# An antibody interface on the Nudix domain of NudC

A loop phenylalanine, flanked by prolines and met by both antibody chains, was the most distinctive residue of this site. It belongs to the Nudix hydrolase domain of the NAD-capped RNA hydrolase NudC from Escherichia coli.

Target: PQIAPCIIVAIRRDDSILLAQHTRHRNGVHTVLAGFVEVGETLEQAVAREVMEESGIKVKNLRYVTSQPWPFPQSLMTAFMAEYDSGDIVIDPKELLEANWYRYDDLPLLPPPGTVARRLIEDT

Starting antibody Fv: VH: EVQLVQSGAEVKKPGASVKVSCKASGYTFKYYTIHWVRQAPGQGLEWIGYIFPGKGIITYARKFQGRVTMTADTSTSTVYMELSSLRSEDTAVYYCARMHSLFPGGFDYWGQGTLVTVSS VL: DVQVTQSPSSLSASVGDRVTITCRSSQSIYFGESDYLFSWYLHKPGKAPQLLIYEASNRASGVPDRFSGSGSGTDFTLTISSLQPEDFATYYCQQITYNEITFGQGTKVEIK

A model of the two together, with the target as the first chain:
Amino acid sequence: PQIAPCIIVAIRRDDSILLAQHTRHRNGVHTVLAGFVEVGETLEQAVAREVMEESGIKVKNLRYVTSQPWPFPQSLMTAFMAEYDSGDIVIDPKELLEANWYRYDDLPLLPPPGTVARRLIEDT
Amino acid sequence: EVQLVQSGAEVKKPGASVKVSCKASGYTFKYYTIHWVRQAPGQGLEWIGYIFPGKGIITYARKFQGRVTMTADTSTSTVYMELSSLRSEDTAVYYCARMHSLFPGGFDYWGQGTLVTVSS
Amino acid sequence: DVQVTQSPSSLSASVGDRVTITCRSSQSIYFGESDYLFSWYLHKPGKAPQLLIYEASNRASGVPDRFSGSGSGTDFTLTISSLQPEDFATYYCQQITYNEITFGQGTKVEIK
């Protein structure tokens, strides 16, 4: 069986974290960004590409946190923390309803405890 | 609007094959897996397998291994499920349903179903 | 070889009743620290199934708050706090395992 590598990344800026509401989360859940590794990419290159594609943001100072397998597809999700470098948020409305910088003392509705997304948000 | 639109009902003889299509619209096709689930008369739901068009990954349920083939056409955002060597017990409504490839939760959108009847 | 046993297989209830349906899995399967990929669906004849709950306890978009899910390990519960006329249907649970998906056999909720 093939294992598809992917990345998930939390992005910090000062006392805030970049969170997005995906079109599938009309209930208000906000989470971090994720995407698959493409042919010829390192994990770090995939982080940079996905963050730029989904949010328009450039990041720096990537730090590997953990990994998690997923069943469908059979994937290996690699989790990173990153720091904001430059750019203004520009979303793809086909994928995201909203994206913004959220202060740690005023976070929106989050993914469930026990998910890697929640761990990344809480480790920030 | 997310939609999954399936091809129409089919009547087949035992030993034949059937190919059901599922055309997706209203979302980014390559980020979602498409699963096939069937329900025979008087029975519960039964998972057949899935295809992930974004990476070309396919997995079939053990029961259907060797009889089912799934393909995708990314240019038309359409997936196909072909079931061969049909038997009367394959009579069922066949559904396609989507699940996100990176944030799996459940099957949030389903096709309308395709009745496949296998009779002599 | 994961099996999911759903109970009861049917029940009769009146509008306004609290309804509880349970599923028991033969294996405790989770992802990450404690992410149980366990879902609940509502199904009416002639219509496609409708997702109610995903990841054990999260309501899907557009699902009324009278529906709630709970559970972990091998035991999972769907609760309808006040049954409405549109809720008479068959309910299925679903467990996502490492490489397959297993549905419970269903619970038919009928009007008393």
């Amino acid at each position: 069986p093939q294992i598809a590598p992917c990345i998930i990344v939390a992005i910090r800026r000062d006392d805030s974290i970049l969170l997005a509401q995906h079109t599938r989360h009309r209930n208000g859940v906000h989470t971090v960004l994720a995407g698959f590794v493409e042919v010829g990419e390192t994990l770090e290159q995939a982080v940079a590409r996905e963050v730029m594609e989904e949010s328009g943001i450039k990041v720096k100072n990537l730090r590997y946190v953990t990994s998690q397998p997923w069943p469908f597809p059979q994937s290996l999700m690699t989790a990173f923390m990153a720091e904001y470098d430059s750019g203004d948020i520009v979303i793809d409305p086909k994928e995201l309803l909203e994206a913004n910088w959220y202060r740690y003392d005023d976070l929106p509705l989050l993914p469930p405890p026990g998910t890697v997304a929640r761990r990344l948000i809480e480790d920030t | 609007e997310v939609q999954l639109v399936q091809s129409g009902a089919e009547v087949k003889k035992p030993g034949a094959s059937v190919k059901v299509s599922c055309k997706a619209s209203g979302y980014t096709f390559k980020y979602y897996t498409i699963h096939w689930v069937r329900q025979a008369p008087g029975q519960g739901l039964e998972w057949i397998g899935y295809i992930f068009p974004g990476k070309g990954i396919i997995t079939y349920a053990r029961k259907f291994q060797g009889r089912v083939t799934m393909t995708a056409d990314t240019s038309t955002s359409t997936v196909y499920m072909e079931l061969s060597s049909l038997r009367s017990e394959d009579t069922a409504v066949y559904y396609c349903a989507r699940m996100h490839s990176l944030f799996p939760g459940g099957f949030d959108y389903w096709g309308q179903g395709t009745l496949v009847t296998v009779s002599s | 070889d994961v099996q999911v046993t759903q109970s009861p297989s049917s029940l009769s209830a009146s509008v306004g009743d609290r309804v509880t349906i349970t599923c028991r899995s033969s294996q405790s399967i989770y992802f990450g620290e404690s992410d149980y990929l366990f879902s609940w669906y509502l199904h009416k004849p002639g219509k496609a199934p409708q997702l109610l709950i995903y990841e054990a306890s999260n309501r899907a978009s557009g699902v009324p708050d009278r529906f709630s899910g709970s559970g972990s390990g091998t035991d999972f519960t769907l609760t309808i706090s006040s049954l409405q006329p549109e809720d008479f249907a068959t309910y299925y649970c679903q467990q996502i395992t490492y490489n397959e998906i297993t549905f419970g056999q269903g619970t038919k909720v009928e009007i008393k």

Every structure and outcome below reflects a computational prediction of the interface, and none was measured in a laboratory. H: and L: mark the antibody's heavy and light chains, unprefixed residues are the target's, and numbering is sequential along each chain. Each trial was built on and compared with the incumbent, the best design up to that point.

## CDR-H3 and the neighbouring heavy-chain loops

Trial 1 mutated H:His100 to Tyr in CDR-H3, and the modelled interface improved. The histidine had packed against Arg24 and hydrogen-bonded to it. Tyrosine kept that packing, reached His22 and moved the hydrogen bond there, so the larger ring may have filled this region better. The mutation was carried forward.

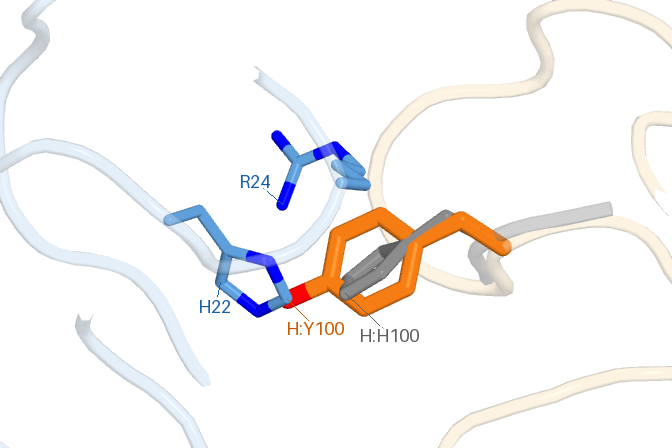
H:His100 to Tyr beside His22 and Arg24, with the old side chain gray, the new one orange and target residues blue. Dashes in these pictures mark polar contacts in a single prediction; the text goes by what most predictions agree on, which may be fewer bonds.

Trial 2 changed H:Pro104 to Met in CDR-H3 and tied with the incumbent. Proline had rested on Trp70 and Pro71, whereas methionine lay against Arg24 and His25. One surface was apparently traded for another, and proline stayed.

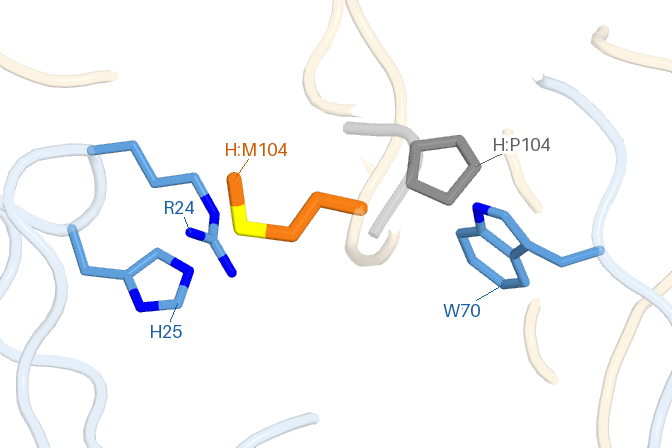
H:Pro104 to Met near Arg24, His25 and Trp70, with the old binder laid onto the new pose.

Trial 3 paired H:Tyr31 to Arg in CDR-H1 with H:Ser101 to Ala in CDR-H3, leaving performance about level. Tyrosine had hydrogen-bonded to Glu95, while arginine formed salt bridges with Glu50, Glu54 and Glu95. Alanine touched Phe36 as serine had. Losses elsewhere, including a salt bridge from H:Lys55 to Glu38, may have offset the gains. Neither mutation was kept.

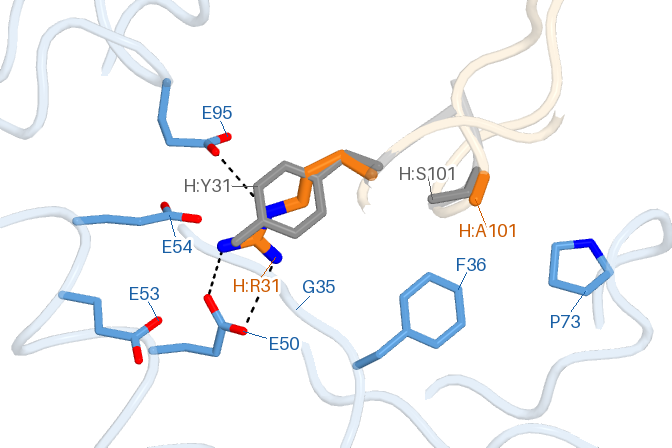
H:Tyr31 to Arg and H:Ser101 to Ala, with Phe36, Glu50, Glu54 and Glu95.

Trial 4 combined H:Tyr50 to Phe in CDR-H2 with H:Leu102 to Ala in CDR-H3, and the modelled interface deteriorated sharply. Tyrosine had lain against Phe72 and Pro73, and leucine against the strand residues Cys6, Ala34, Gly35 and Phe36. The variant could not be placed reliably and was dropped. Loss of leucine's nonpolar bulk is a plausible cause, although the mutations were not separated.

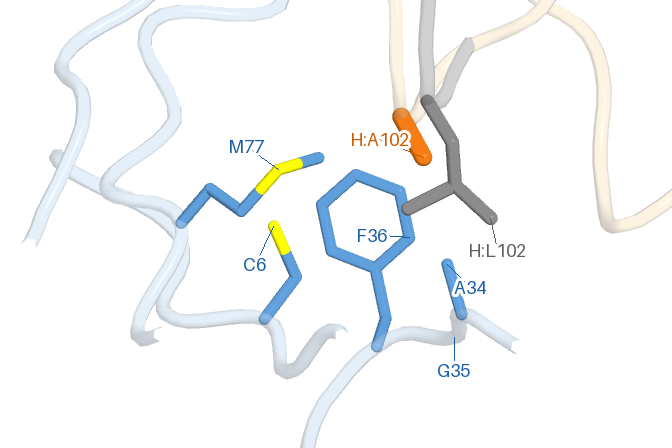
H:Leu102 to Ala, with Cys6, Ala34, Gly35, Phe36 and Met77.

In trial 5, H:Ile57 to Glu in CDR-H2 and H:Pro104 to Val made no appreciable difference. Glutamate touched Pro73 where isoleucine had touched Gln2, and valine met His25 in place of Trp70 and Pro71. Contacts moved without evident benefit, and the incumbent stood.

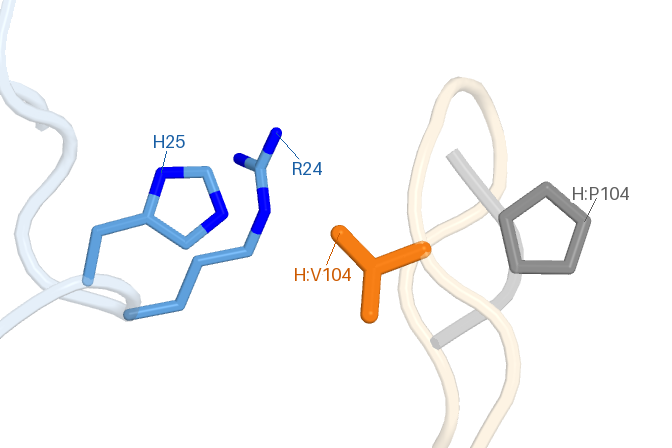
H:Pro104 to Val near Arg24 and His25, with the old binder superimposed on the new pose.

Trial 6, H:Ile57 to Met, outperformed the incumbent in silico and replaced it. Isoleucine had reached only Gln2, but methionine also covered Ala4, Pro73 and Gln74. Its longer, flexible, uncharged side chain probably followed this surface more closely.

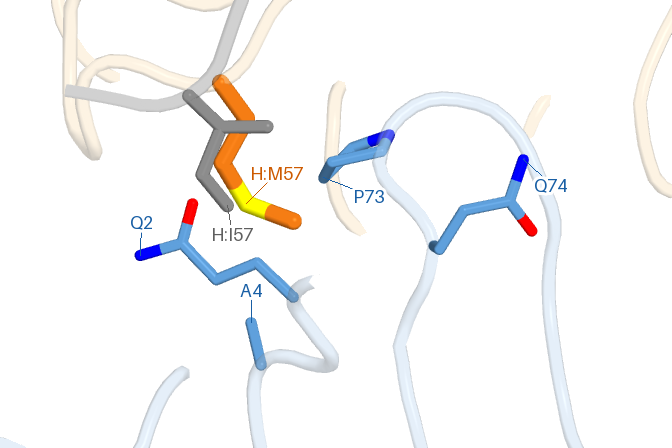
H:Ile57 to Met among Gln2, Ala4, Pro73 and Gln74.

With H:Tyr100 to Pro in trial 7, the modelled interface deteriorated. Proline still touched Arg24 but lost His22. Its small ring probably filled the space poorly and may have constrained the loop backbone, so tyrosine was retained.

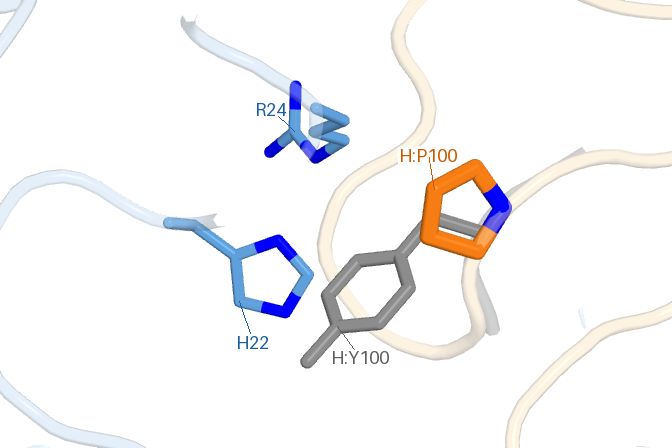
H:Tyr100 to Pro beside His22 and Arg24.

Trial 8 changed H:Tyr100 to Glu and underperformed in silico. Glutamate preserved the packing and hydrogen bond with His22 and formed a salt bridge with Arg24, but it also sat close to Glu95. Charge repulsion, loss of the aromatic ring or both may have outweighed the new pairing. The mutation was discarded.

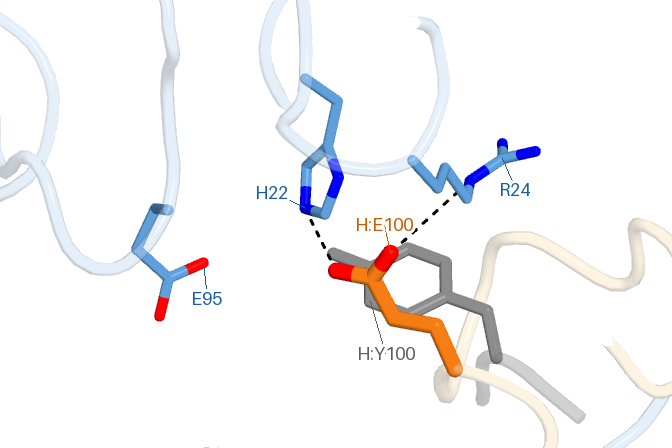
H:Tyr100 to Glu with His22, Arg24 and Glu95.

When trial 9 mutated H:Phe103 to Leu in CDR-H3, the modelled interface deteriorated. Phenylalanine had occupied a nonpolar patch formed by Ile8, Ala34, Trp70 and Met77. Leucine held only Trp70, suggesting that it lacked the reach to fill the patch or find another partner, and it was not adopted.

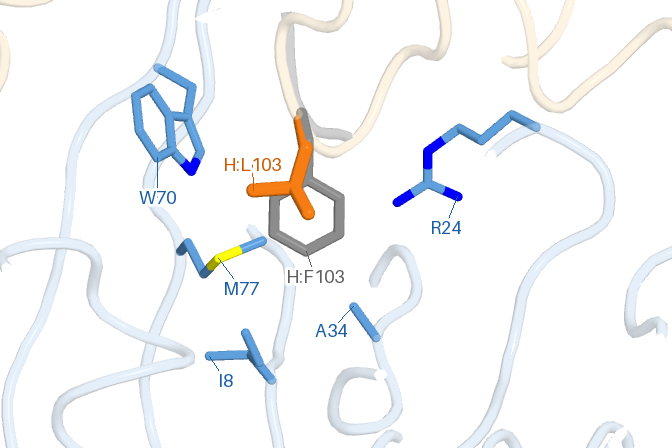
H:Phe103 to Leu with Ile8, Ala34, Trp70 and Met77.

Trial 10 tested H:Ser101 to Ala alone, with an essentially unchanged result. Alanine maintained the Phe36 contact and added Pro73. The hydroxyl therefore seemed dispensable, although serine remained in the incumbent.

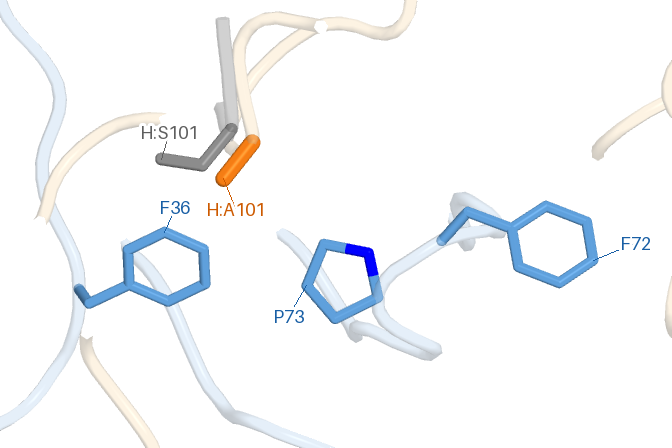
H:Ser101 to Ala near Phe36, Phe72 and Pro73.

## The light-chain loops

Trial 11 introduced L:Glu33 to Gln in CDR-L1 and L:Ile101 to Tyr in CDR-L3, and the pair underperformed in silico by a wide margin. Glutamate had made a salt bridge with Arg119 and a backbone hydrogen bond with Gly114, whereas glutamine merely touched Gly114. Isoleucine had packed against Phe72, but tyrosine found no stable partner. The pose shifted, and H:His35, H:Trp47 and H:Tyr50 also lost Phe72. Crowding at that ring or the missing charge could have been responsible, and both mutations were dropped.

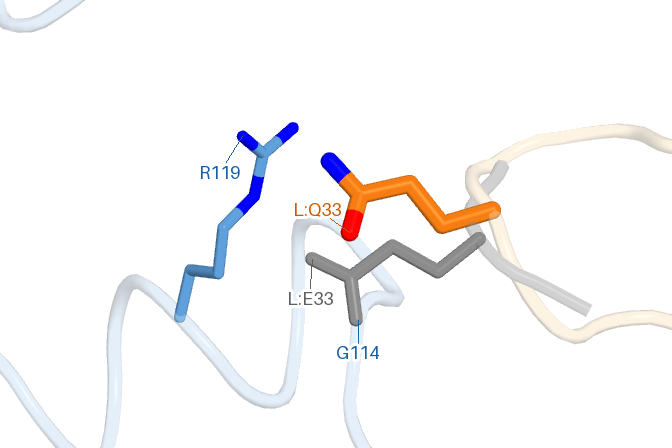
L:Glu33 to Gln near Gly114 and Arg119, with the old binder overlaid on the new pose.

In trial 12, L:Ser61 to Gln in CDR-L2 roughly matched the incumbent and was not kept. Both residues touched Arg26 and hydrogen-bonded to its backbone. Serine's additional bond to the Asn27 backbone was lost at little apparent cost.

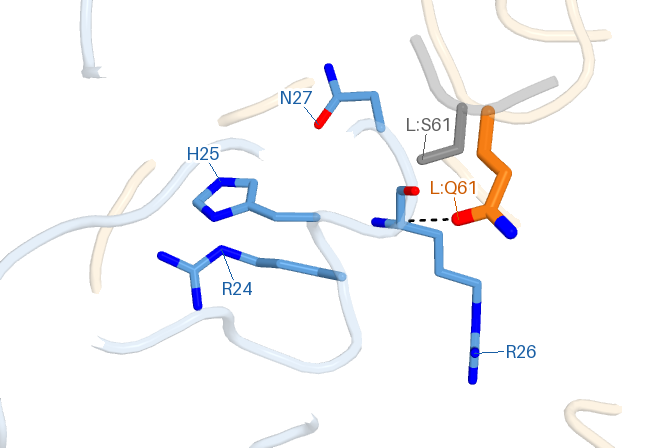
L:Ser61 to Gln beside the target loop from Arg24 to Asn27.

## Contacts across both chains

Trial 13 joined H:Tyr31 to Arg with H:Phe103 to Met, and the modelled interface improved slightly. Where tyrosine had only leaned on Glu95, arginine paired with Glu50, Glu54 and Glu95. Methionine left the phenylalanine's nonpolar patch for Thr31. Charge complementarity may have helped, but arginine had brought no net gain in trial 3, so neither mutation could be credited alone. Both entered the incumbent.

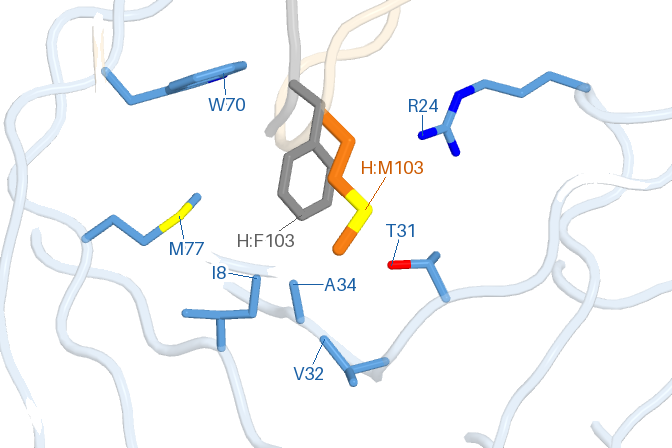
H:Phe103 to Met with Ile8, Thr31, Ala34, Trp70 and Met77.

Trial 14, L:Ile101 to Ser, had a neutral outcome, and isoleucine stayed. Serine still touched Phe72, suggesting that a large nonpolar side chain was not required here.

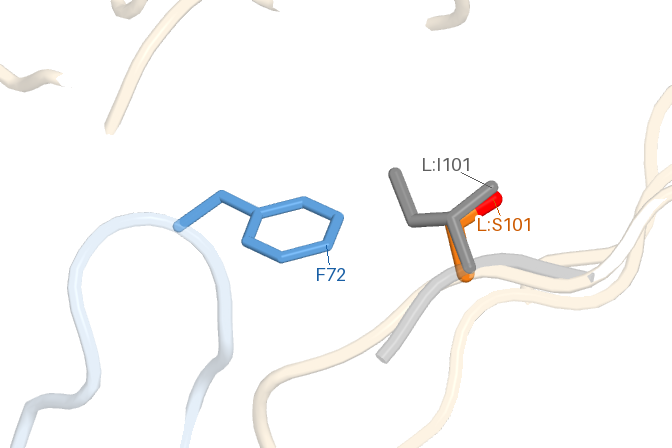
L:Ile101 to Ser beside Phe72.

Trial 15 mutated H:Tyr32 to Gln in CDR-H1 and H:Met99 to Leu in CDR-H3, and it underperformed in silico. Tyrosine had only grazed His22, Thr23 and Arg24, and glutamine made no lasting contact. Leucine met Phe72 as methionine had. These local changes explained little, although H:Arg31 lost its salt bridges with Glu50 and Glu54, hinting at an indirect effect. The pair was set aside.

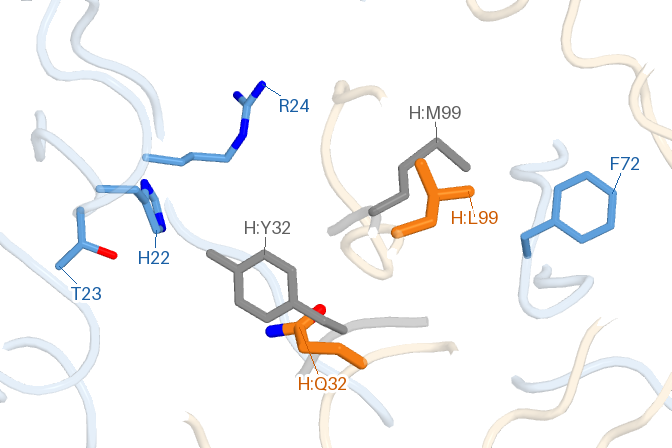
H:Met99 to Leu and H:Tyr32 to Gln, with His22, Thr23, Arg24 and Phe72.

In trial 16, L:Phe31 to Ile and L:Ser34 to Gln, both in CDR-L1, performed on a par with the incumbent. Isoleucine kept Pro69 and Pro71, lost Trp70 and hydrogen-bonded through its backbone to Gln68. Glutamine exchanged serine's backbone bond with Gly114 for packing against Gln68 and Thr115. The trades appeared to balance, and neither was adopted.

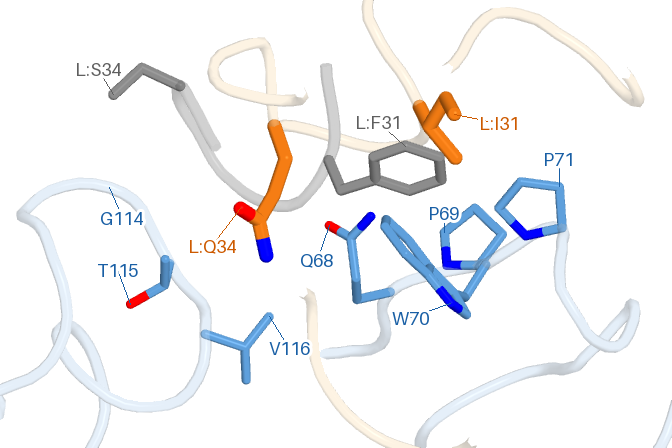
L:Phe31 to Ile and L:Ser34 to Gln, with Gln68 through Pro71 and Gly114 through Val116.

Trial 17 combined H:Met103 to Phe with L:Gly32 to Asp in CDR-L1, and the modelled interface deteriorated. Phenylalanine left Thr31 and regained Ile8, Ala34, Trp70 and Met77. Aspartate touched Gln68 and bonded to the Val116 backbone, but glycine's backbone bond to Gln68 disappeared, as did that between L:Ser34 and Gly114. A disturbed CDR-L1 is one possible explanation, though the mutations' effects could not be separated. Neither was retained.

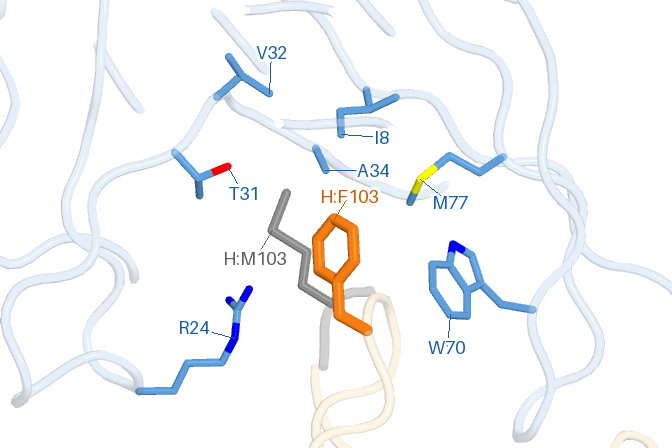
H:Met103 to Phe with Ile8, Thr31, Ala34, Trp70 and Met77.

## The interface as a whole

The best design overall came from trial 13 and carried H:Tyr31 to Arg, H:Ile57 to Met, H:His100 to Tyr and H:Phe103 to Met. It far outperformed the start in silico, and its interface was predicted with confidence.

Final design: VH: EVQLVQSGAEVKKPGASVKVSCKASGYTFKRYTIHWVRQAPGQGLEWIGYIFPGKGMITYARKFQGRVTMTADTSTSTVYMELSSLRSEDTAVYYCARMYSLMPGGFDYWGQGTLVTVSS VL: DVQVTQSPSSLSASVGDRVTITCRSSQSIYFGESDYLFSWYLHKPGKAPQLLIYEASNRASGVPDRFSGSGSGTDFTLTISSLQPEDFATYYCQQITYNEITFGQGTKVEIK

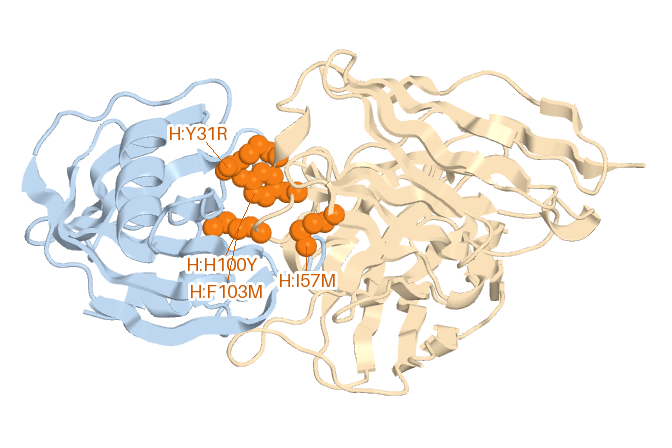
The final complex, with the target pale blue, the binder pale orange and side chains that differ from the start as orange spheres.

The predictions favored a binder that enclosed Phe72 with both chains, using residues such as H:His35, H:Trp47, H:Tyr50, H:Met99, L:Ile96 and L:Ile101, and that laid H:Leu102 across the target's strands. The clearest individual preferences were for a large, neutral aromatic at H:100, near His22 and Arg24, and a long, flexible, nonpolar residue at H:57. Arginine at H:31, facing the glutamate cluster, was slightly favored together with methionine at H:103. Positions H:101, H:104 and L:61 tolerated the alternatives tried, and L:101 accepted a small polar residue.

The predictions disfavored proline or glutamate at H:100 and leucine at H:103. Paired mutations gave less certain warnings, chiefly against shrinking H:Leu102, removing the H:Tyr50 hydroxyl, enlarging L:Ile101 or neutralizing L:Glu33, and less strongly against replacing H:Tyr32, H:Met99 or L:Gly32. New salt bridges did not guarantee a gain, and the favored designs extended their contacts while keeping the packing around Phe72 intact.